# Tuning a minibinder against a metal-sulfur cluster assembly factor

The starting design is a 64-residue helical minibinder that lays its first helix across a metal-sulfur cluster assembly factor from the DPANN group. All structures and binding outcomes here are computed predictions, with no experiment behind them.

Target sequence: MAIQKESAIEVLKKVNDPELNIDVWTLGLIYDININENNLNIKMTFTTPMCPYGPWLVEDIKKKLSEIKGVNSVNIEITFNPPWQPSEELRAMLGV

Starting design: GPFDAAYAALFLRRLAARHPREPLSEATLRRWFREYAREYGDNPDRERDFRIVARAVRRRLGNR

Modelled complex:
Amino acid sequence: MAIQKESAIEVLKKVNDPELNIDVWTLGLIYDININENNLNIKMTFTTPMCPYGPWLVEDIKKKLSEIKGVNSVNIEITFNPPWQPSEELRAMLGV
Amino acid sequence: GPFDAAYAALFLRRLAARHPREPLSEATLRRWFREYAREYGDNPDRERDFRIVARAVRRRLGNR
């Protein structure tokens, strides 16, 4: 059973940053989704390098992505290269 | 660098989440805006910029 990238995106749209109450997809935290033999490899960032909720957010993403039917593993790489920037979608959501 | 209201709005929203019992008074929002400006090297005294950010924060957090 092939896992679709869109299925991972749909899940990520339901995972919120706990302080901002905005999903990690709209925040632009997801830099890459790579699927190899039902193993999900996620490259992501945080809005700040000193994110005290970072470990919790990573574990919540792993848990929710692992619930997708057929997922074998979920691996998350945290990077700050490039540094995070707000997207135009996020700016519109904020009204700025 | 140039002022970016998105960074400021998110900075203030995080402060609001960290201080859930503090009323979002104009004085509080101005204090937090000055804190943002110090952190990011921006000009804290620009009234238009403050009003944009304060409106954005209140729009999402309501009348808290």
């Amino acid at each position: 059973m092939a896992i679709q990238k869109e299925s991972a995106i749909e899940v990520l749209k339901k995972v919120n940053d706990p302080e901002l109450n905005i999903d990690v997809w709209t925040l632009g935290l997801i830099y890459d989704i790579n699927i190899n033999e039902n193993n999900l490899n996620i490259k992501m960032t945080f809005t700040t390098p000193m994110c005290p909720y970072g470990p919790w957010l990573v574990e919540d993403i792993k848990k929710k992505l692992s619930e997708i039917k057929g997922v074998n593993s979920v691996n998350i790489e945290i990077t700050f290269n490039p540094p995070w920037q707000p997207s135009e979608e996020l700016r519109a959501m904020l009204g700025v | 660098g140039p002022f970016d209201a998105a960074y400021a709005a998110l900075f203030l929203r995080r402060l609001a989440a960290r201080h859930p019992r503090e009323p979002l008074s104009e004085a509080t929002l101005r204090r937090w805006f000055r804190e943002y400006a110090r952190e990011y090297g921006d000009n804290p005294d620009r009234e238009r910029d403050f009003r944009i950010v304060a409106r954005a924060v209140r729009r999402r957090l309501g009348n808290r």

Near the binder's N-terminus, D4 forms a salt bridge with target R91. In helix 1, A5 rests on target V96, A6 meets target P86 and R91, and Y7 lies against target W84 and P86, hydrogen-bonding to the tryptophan's backbone. Binder L10 sits among target L20, W84 and L94.

Farther along, binder R13 hydrogen-bonds to the backbone of target L20 and leans on target L94. Binder R14, A17 and R18 gather around an acidic target loop containing D17 and E19. Each mutant is made from the template, meaning the best design so far.

## 1. R to I at position 14

Versus the template, the mutant with R to I at position 14 is predicted to be a far weaker binder. In helix 1, R14 forms salt bridges with target D17 and E19, hydrogen-bonds to target T47 and lies against target L20. With isoleucine, the binder cannot be placed reliably. A short hydrocarbon side chain supplies neither charge nor hydrogen bonds, which likely explains the loss. R14 stays.

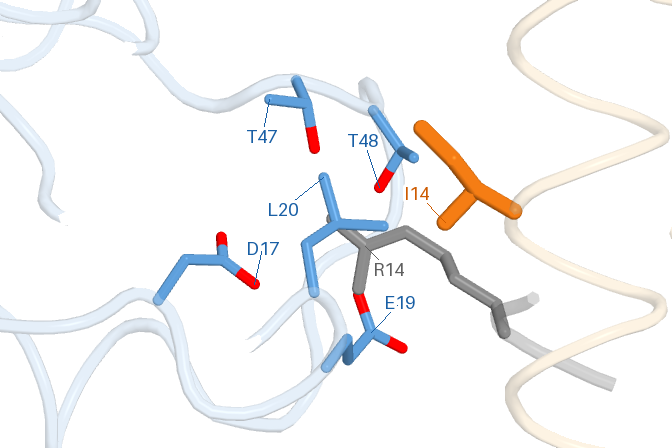
R to I at position 14, with the old side chain in gray, the new one in orange, and target D17, E19, L20, T47 and T48 in blue. In every panel, a dashed line is a polar contact in that particular model; the discussion ignores those that don't recur across predictions.

## 2. A to H at position 17

With A to H at position 17, this binder is expected to grip the target about the same. Histidine keeps alanine's contact with target E19 and adds a hydrogen bond to the backbone of target P18. One helical turn away, binder R14 loses its salt bridge to target D17, so gain and loss may cancel. The template is unchanged.

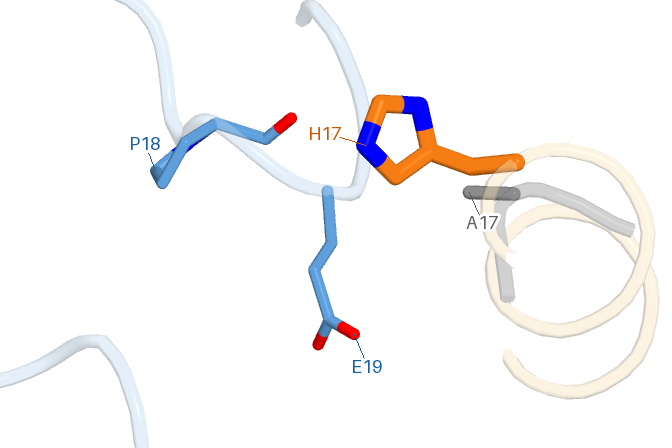
A to H at position 17, beside target P18 and E19.

## 3. G to S at position 1

The mutant with G to S at position 1 is predicted to show stronger binding than the template. Neither residue makes a lasting target contact from this terminal loop, so the contacts do not explain the gain. The mutant becomes the template.

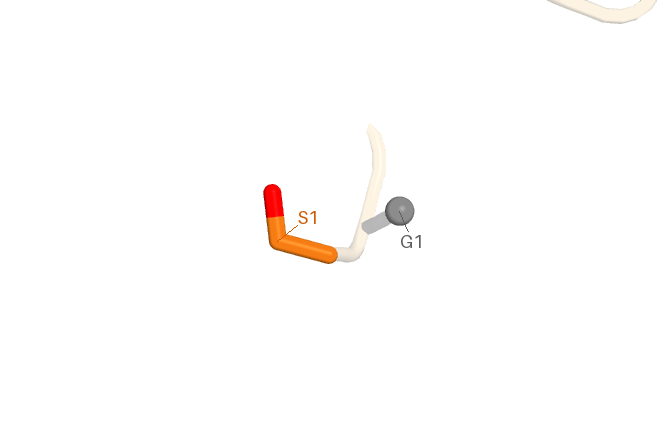
G to S at position 1, with no target residue close enough to draw.

## 4. A to L at position 5, A to P at position 6, A to L at position 56

With A to L at position 5, A to P at position 6 and A to L at position 56, the modelled complex seems much more loosely bound. In the template, A5 touches target V96, A6 meets target P86 and R91, and A56 in helix 3 rests on target L94. The mutant has no dependable docking arrangement.

Proline may distort the start of helix 1, or the leucines may crowd close-fitting sites, but the effects cannot be separated. All three swaps are dropped.

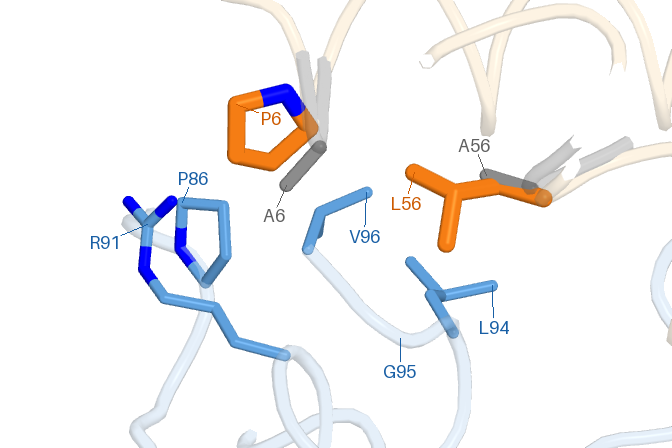
A to P at position 6 and A to L at position 56, laid onto the template's pose near target P86, R91, L94, G95 and V96.

## 5. D to A at position 4

The binder with D to A at position 4 is a far weaker predicted hit than the template. Alanine removes the carboxylate that pairs with target R91, and the binder's placement becomes uncertain. This suggests that the salt bridge, made from the loop just before helix 1, anchors this end of the interface. D4 stays.

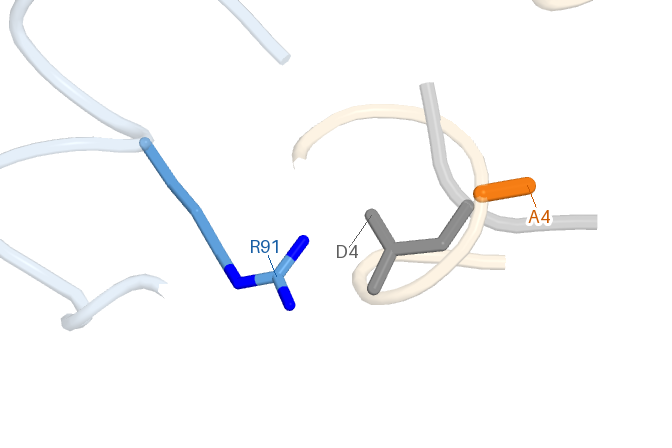
D to A at position 4, laid onto the template's pose beside target R91.

## 6. A to D at position 6, Y to K at position 7, R to E at position 13

Versus the template, the mutant with A to D at position 6, Y to K at position 7 and R to E at position 13 is computed to be much the weaker binder. Beforehand, A6 touches target P86 and R91, Y7 engages target W84 and P86, and R13 leans on target L94. Afterward, no convincing bound arrangement emerges.

New charges along this largely nonpolar stretch would be costly to strip of water, though no single swap can be blamed. None is kept.

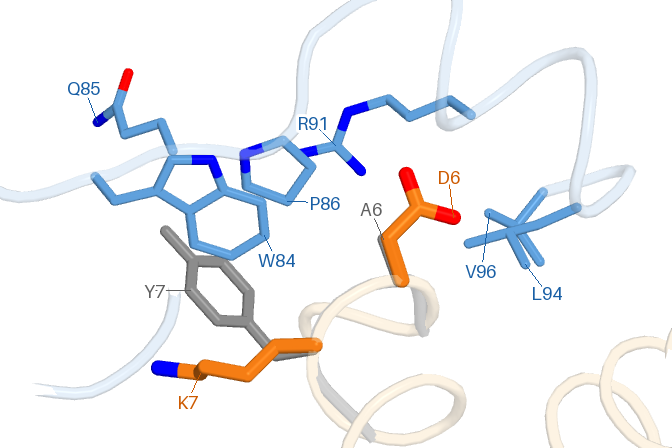
Y to K at position 7 and A to D at position 6, laid onto the template's pose near target W84, Q85, P86 and R91.

## 7. A to V at position 9

With A to V at position 9, this binder is predicted to grip the target better. Alanine makes no consistent contact from this spot in helix 1, whereas valine reaches target L94. Binder R13 loses its own contact with that leucine. A compact hydrophobic group plausibly covers it better than a flexible, charged arginine does. V9 joins S1 in the template.

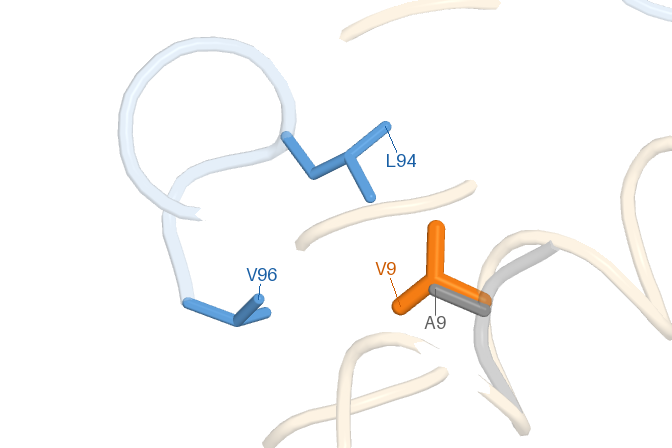
A to V at position 9, beside target L94 and V96.

## 8. R to D at position 46

The mutant with R to D at position 46 is expected to bind on par with the template. This loop position has no steady hold on the target with either residue, which fits its indifference to a reversal of charge. The swap is not kept.

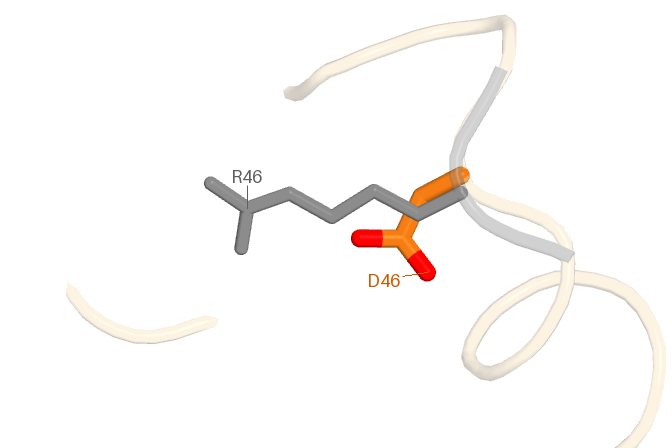
R to D at position 46, with no target residue within drawing range.

## 9. A to I at position 5

With A to I at position 5, the modelled complex seems more loosely bound. Isoleucine touches target V96 just as alanine does, and binder R59 gains a hydrogen bond to the backbone of target L94. These contacts do not account for the decline. Possibly the bulkier, branched side chain fits less comfortably at the start of helix 1. A5 stays.

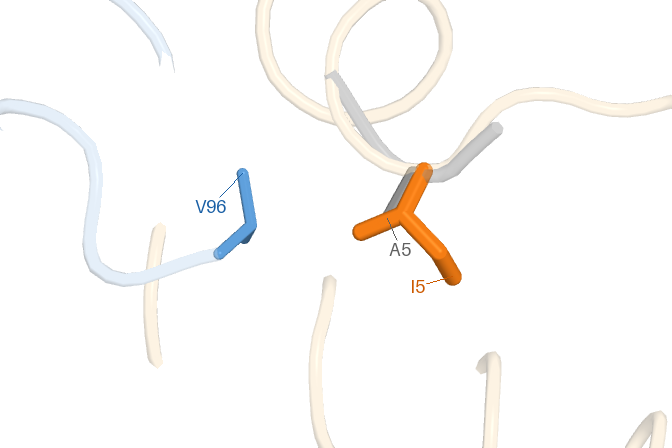
A to I at position 5, beside target V96.

## 10. R to G at position 59

The binder with R to G at position 59 is a much weaker predicted hit than the template. Arginine only grazes target G95, and glycine makes no lasting contact, so the direct loss looks small. Glycine may, however, destabilize helix 3, and a new hydrogen bond from binder E39 to target T48 hints at a shift in seating. R59 stays.

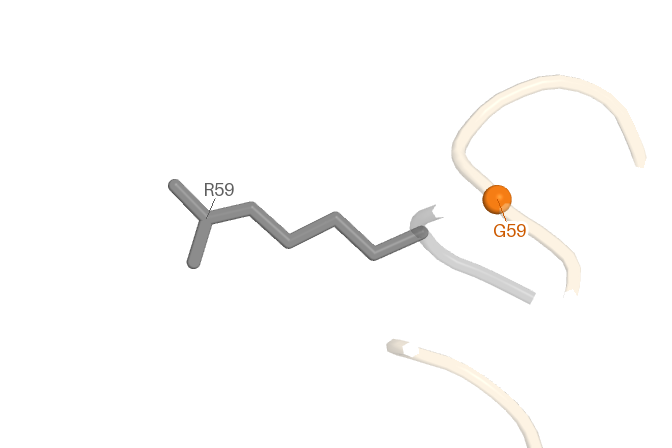
R to G at position 59, with the old binder laid onto the new pose and no target residue near enough to draw.

## 11. Y to I at position 7, R to L at position 13, I to T at position 52

Versus the template, the mutant with Y to I at position 7, R to L at position 13 and I to T at position 52 is predicted to be the stronger binder. Y7 spans target W84, Q85 and P86, while I7 keeps only the proline. L13 gives up arginine's hydrogen bond to the backbone of target L20 and just brushes target E19, L20 and L94. In helix 3, position 52 skims target V96 both before and after.

Elsewhere, binder R60 now lies against target I22. The smaller side chains may let the helices settle more favorably, but no swap can be credited alone. All three enter the template.

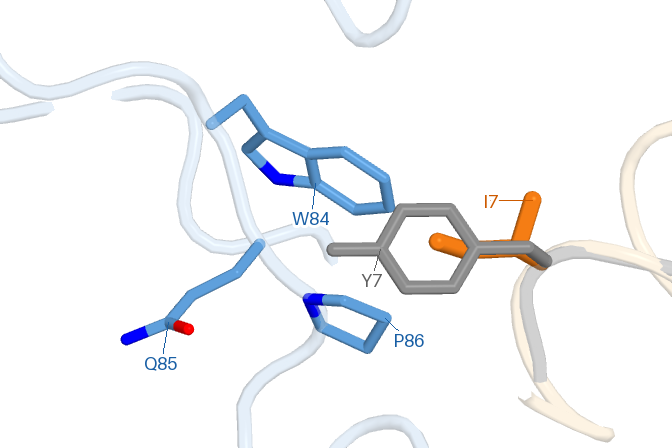
Y to I at position 7, beside target W84, Q85 and P86.

## 12. L to K at position 10

With L to K at position 10, this binder is expected to grip the target far worse. Leucine, midway along helix 1, nestles among target L20, W84 and L94. Lysine still reaches target L20 and W84 but trades target L94 for T47. The likely cost is a charged amine in a hydrophobic pocket. L10 stays.

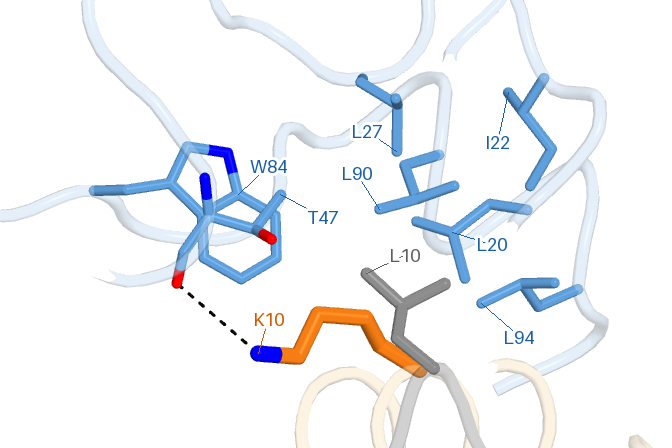
L to K at position 10, among target L20, I22, L27, T47, W84, L90 and L94.

## 13. H to N at position 19

The mutant with H to N at position 19 is predicted to show binding on par with the template. Both polar residues sit in the loop after helix 1 without consistently engaging the target, so there is apparently little to gain or lose. The template keeps H19.

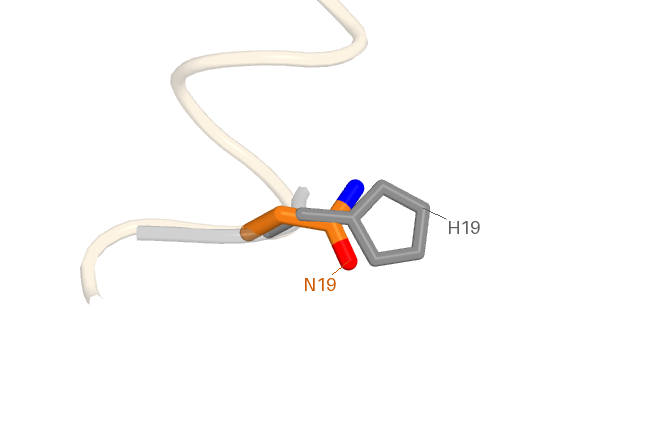
H to N at position 19, with no target residue close enough to show.

## 14. R to D at position 46

With R to D at position 46, now made on the updated template, the modelled complex seems just as tightly bound. As in mutant 8, neither loop residue holds a contact with the target. R46 stays.

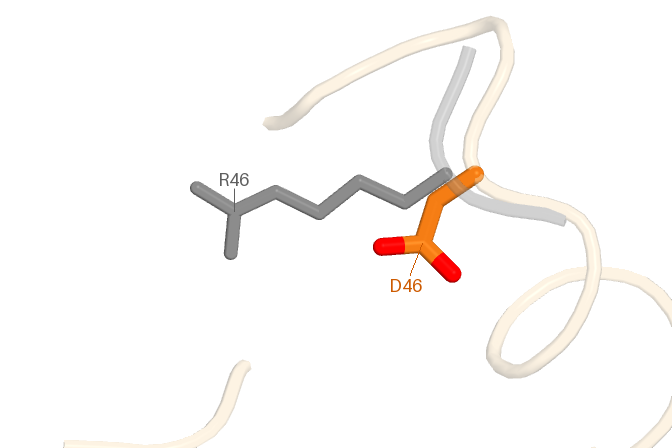
R to D at position 46, with no target residue near enough to appear.

## 15. L to I at position 10

The binder with L to I at position 10 is predicted to be a hit comparable to the template. Isoleucine preserves the contacts with target L20, W84 and L94 and adds target T47 and L90, with no net benefit. Set beside the lysine mutant, this suggests that the pocket cares more about hydrophobicity than about where the side chain branches. The template keeps L10.

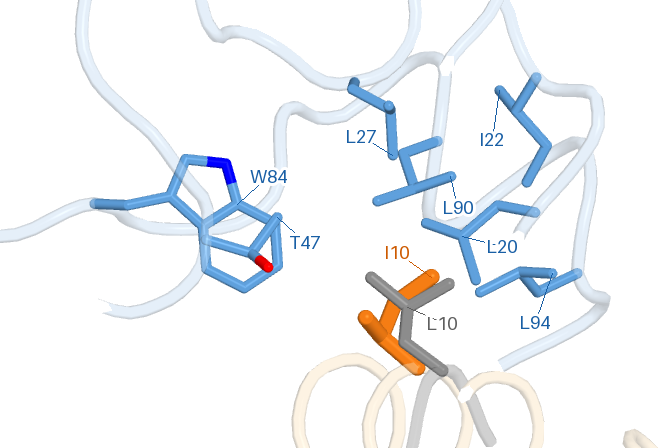
L to I at position 10, surrounded by target L20, I22, L27, T47, W84, L90 and L94.

## 16. Y to H at position 40

Versus the template, the mutant with Y to H at position 40 is computed to be an equally good binder. Tyrosine in helix 2 makes only glancing contact with target T48, and the smaller histidine loses it. That peripheral contact appears dispensable. The swap is not carried forward.

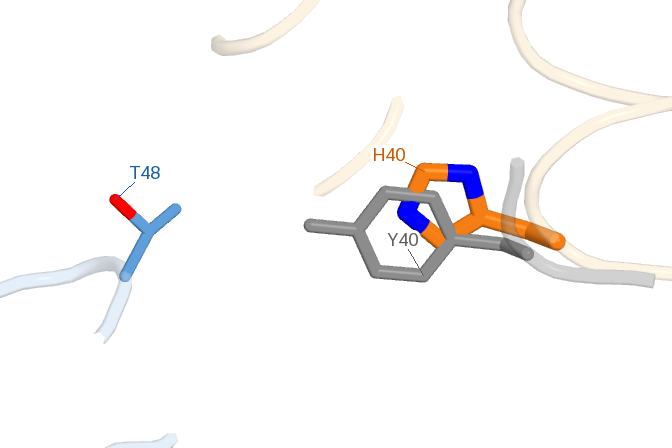
Y to H at position 40, near target T48.

## 17. D to F at position 4, A to F at position 56, R to D at position 60

With D to F at position 4, A to F at position 56 and R to D at position 60, this binder is predicted to grip the target far worse. F4 forfeits the salt bridge to target R91, and binder A6 also loses touch with that arginine. D60 retains neither R60's hydrogen bond to the backbone of target N21 nor its contact with target I22.

F56 does press against target L94, where alanine only skims target L94 and V96, and binder F3 now meets target Q85, P86 and R91. This added packing apparently cannot compensate. Mutant 5 makes the loss of D4 a plausible cause, though the other swaps may contribute. All three are dropped.

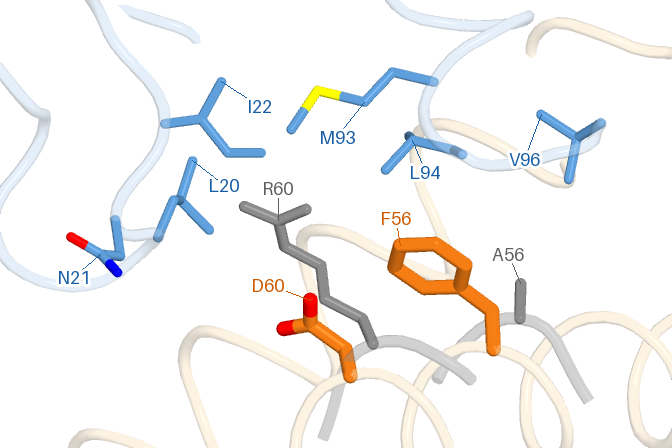
R to D at position 60 and A to F at position 56, near target L20, N21, I22, M93, L94 and V96.

## 18. V to W at position 9

The mutant with V to W at position 9 is expected to show much weaker binding than the template. Tryptophan extends beyond valine's partner, target L94, to target I22, L90 and M93. Binder A56 also gains target L94, while binder L10 exchanges it for target L90.

Meanwhile, binder A5 loses target V96 and binder R60 loses target I22. The large ring probably acts as a wedge, making its own contacts at its neighbors' expense. V9 stays.

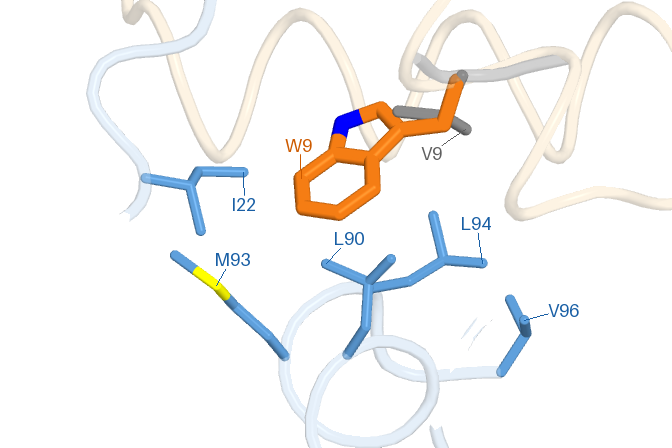
V to W at position 9, among target I22, L90, M93, L94 and V96.

## 19. V to F at position 53

With V to F at position 53, the modelled complex seems more loosely bound. Neither residue engages the target steadily from helix 3, so the contacts offer no explanation. The larger ring might disturb the binder's own packing. V53 stays.

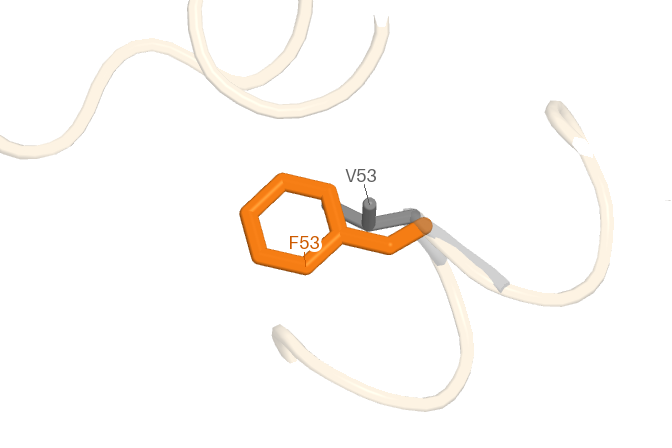
V to F at position 53, with no target residue close enough to draw.

## The final design and what the target wants

The best design is mutant 11, predicted to bind far better than the start and with a confidently modelled interface. It carries G to S at position 1, Y to I at position 7, A to V at position 9, R to L at position 13 and I to T at position 52.

Final design: SPFDAAIAVLFLLRLAARHPREPLSEATLRRWFREYAREYGDNPDRERDFRTVARAVRRRLGNR

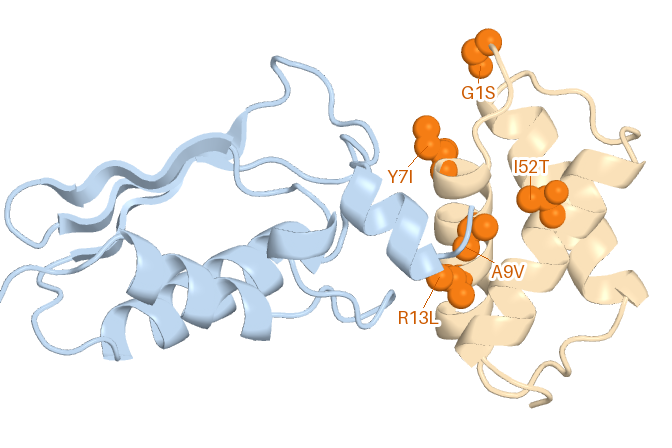
The whole final complex, with the target in pale blue, the binder in pale orange and side chains that differ from the start as orange spheres.

The predictions favor a hydrophobic face on helix 1 with complementary charges at both ends. Binder D4 pairs with target R91, while binder R14 engages target D17, E19 and T47, supported by binder A17 and R18 at target E19.

Between these anchors, fit appears to matter more than bulk. The favored binder has alanines at positions 5 and 6, I7 against target P86, a modest valine at position 9 against target L94, and leucine or isoleucine at position 10 among target L20, W84 and L94. From helix 3, R59 and R60 hydrogen-bond to the target backbone at L94 and N21, respectively, and R60 also covers target I22.

The swaps tried at binder positions 17, 19, 40 and 46 make little predicted difference. The predictions disfavor removing either charged anchor, putting a charge at position 10, adding several new charges along the contact face, placing glycine at position 59, and oversizing positions 5, 9 or 53.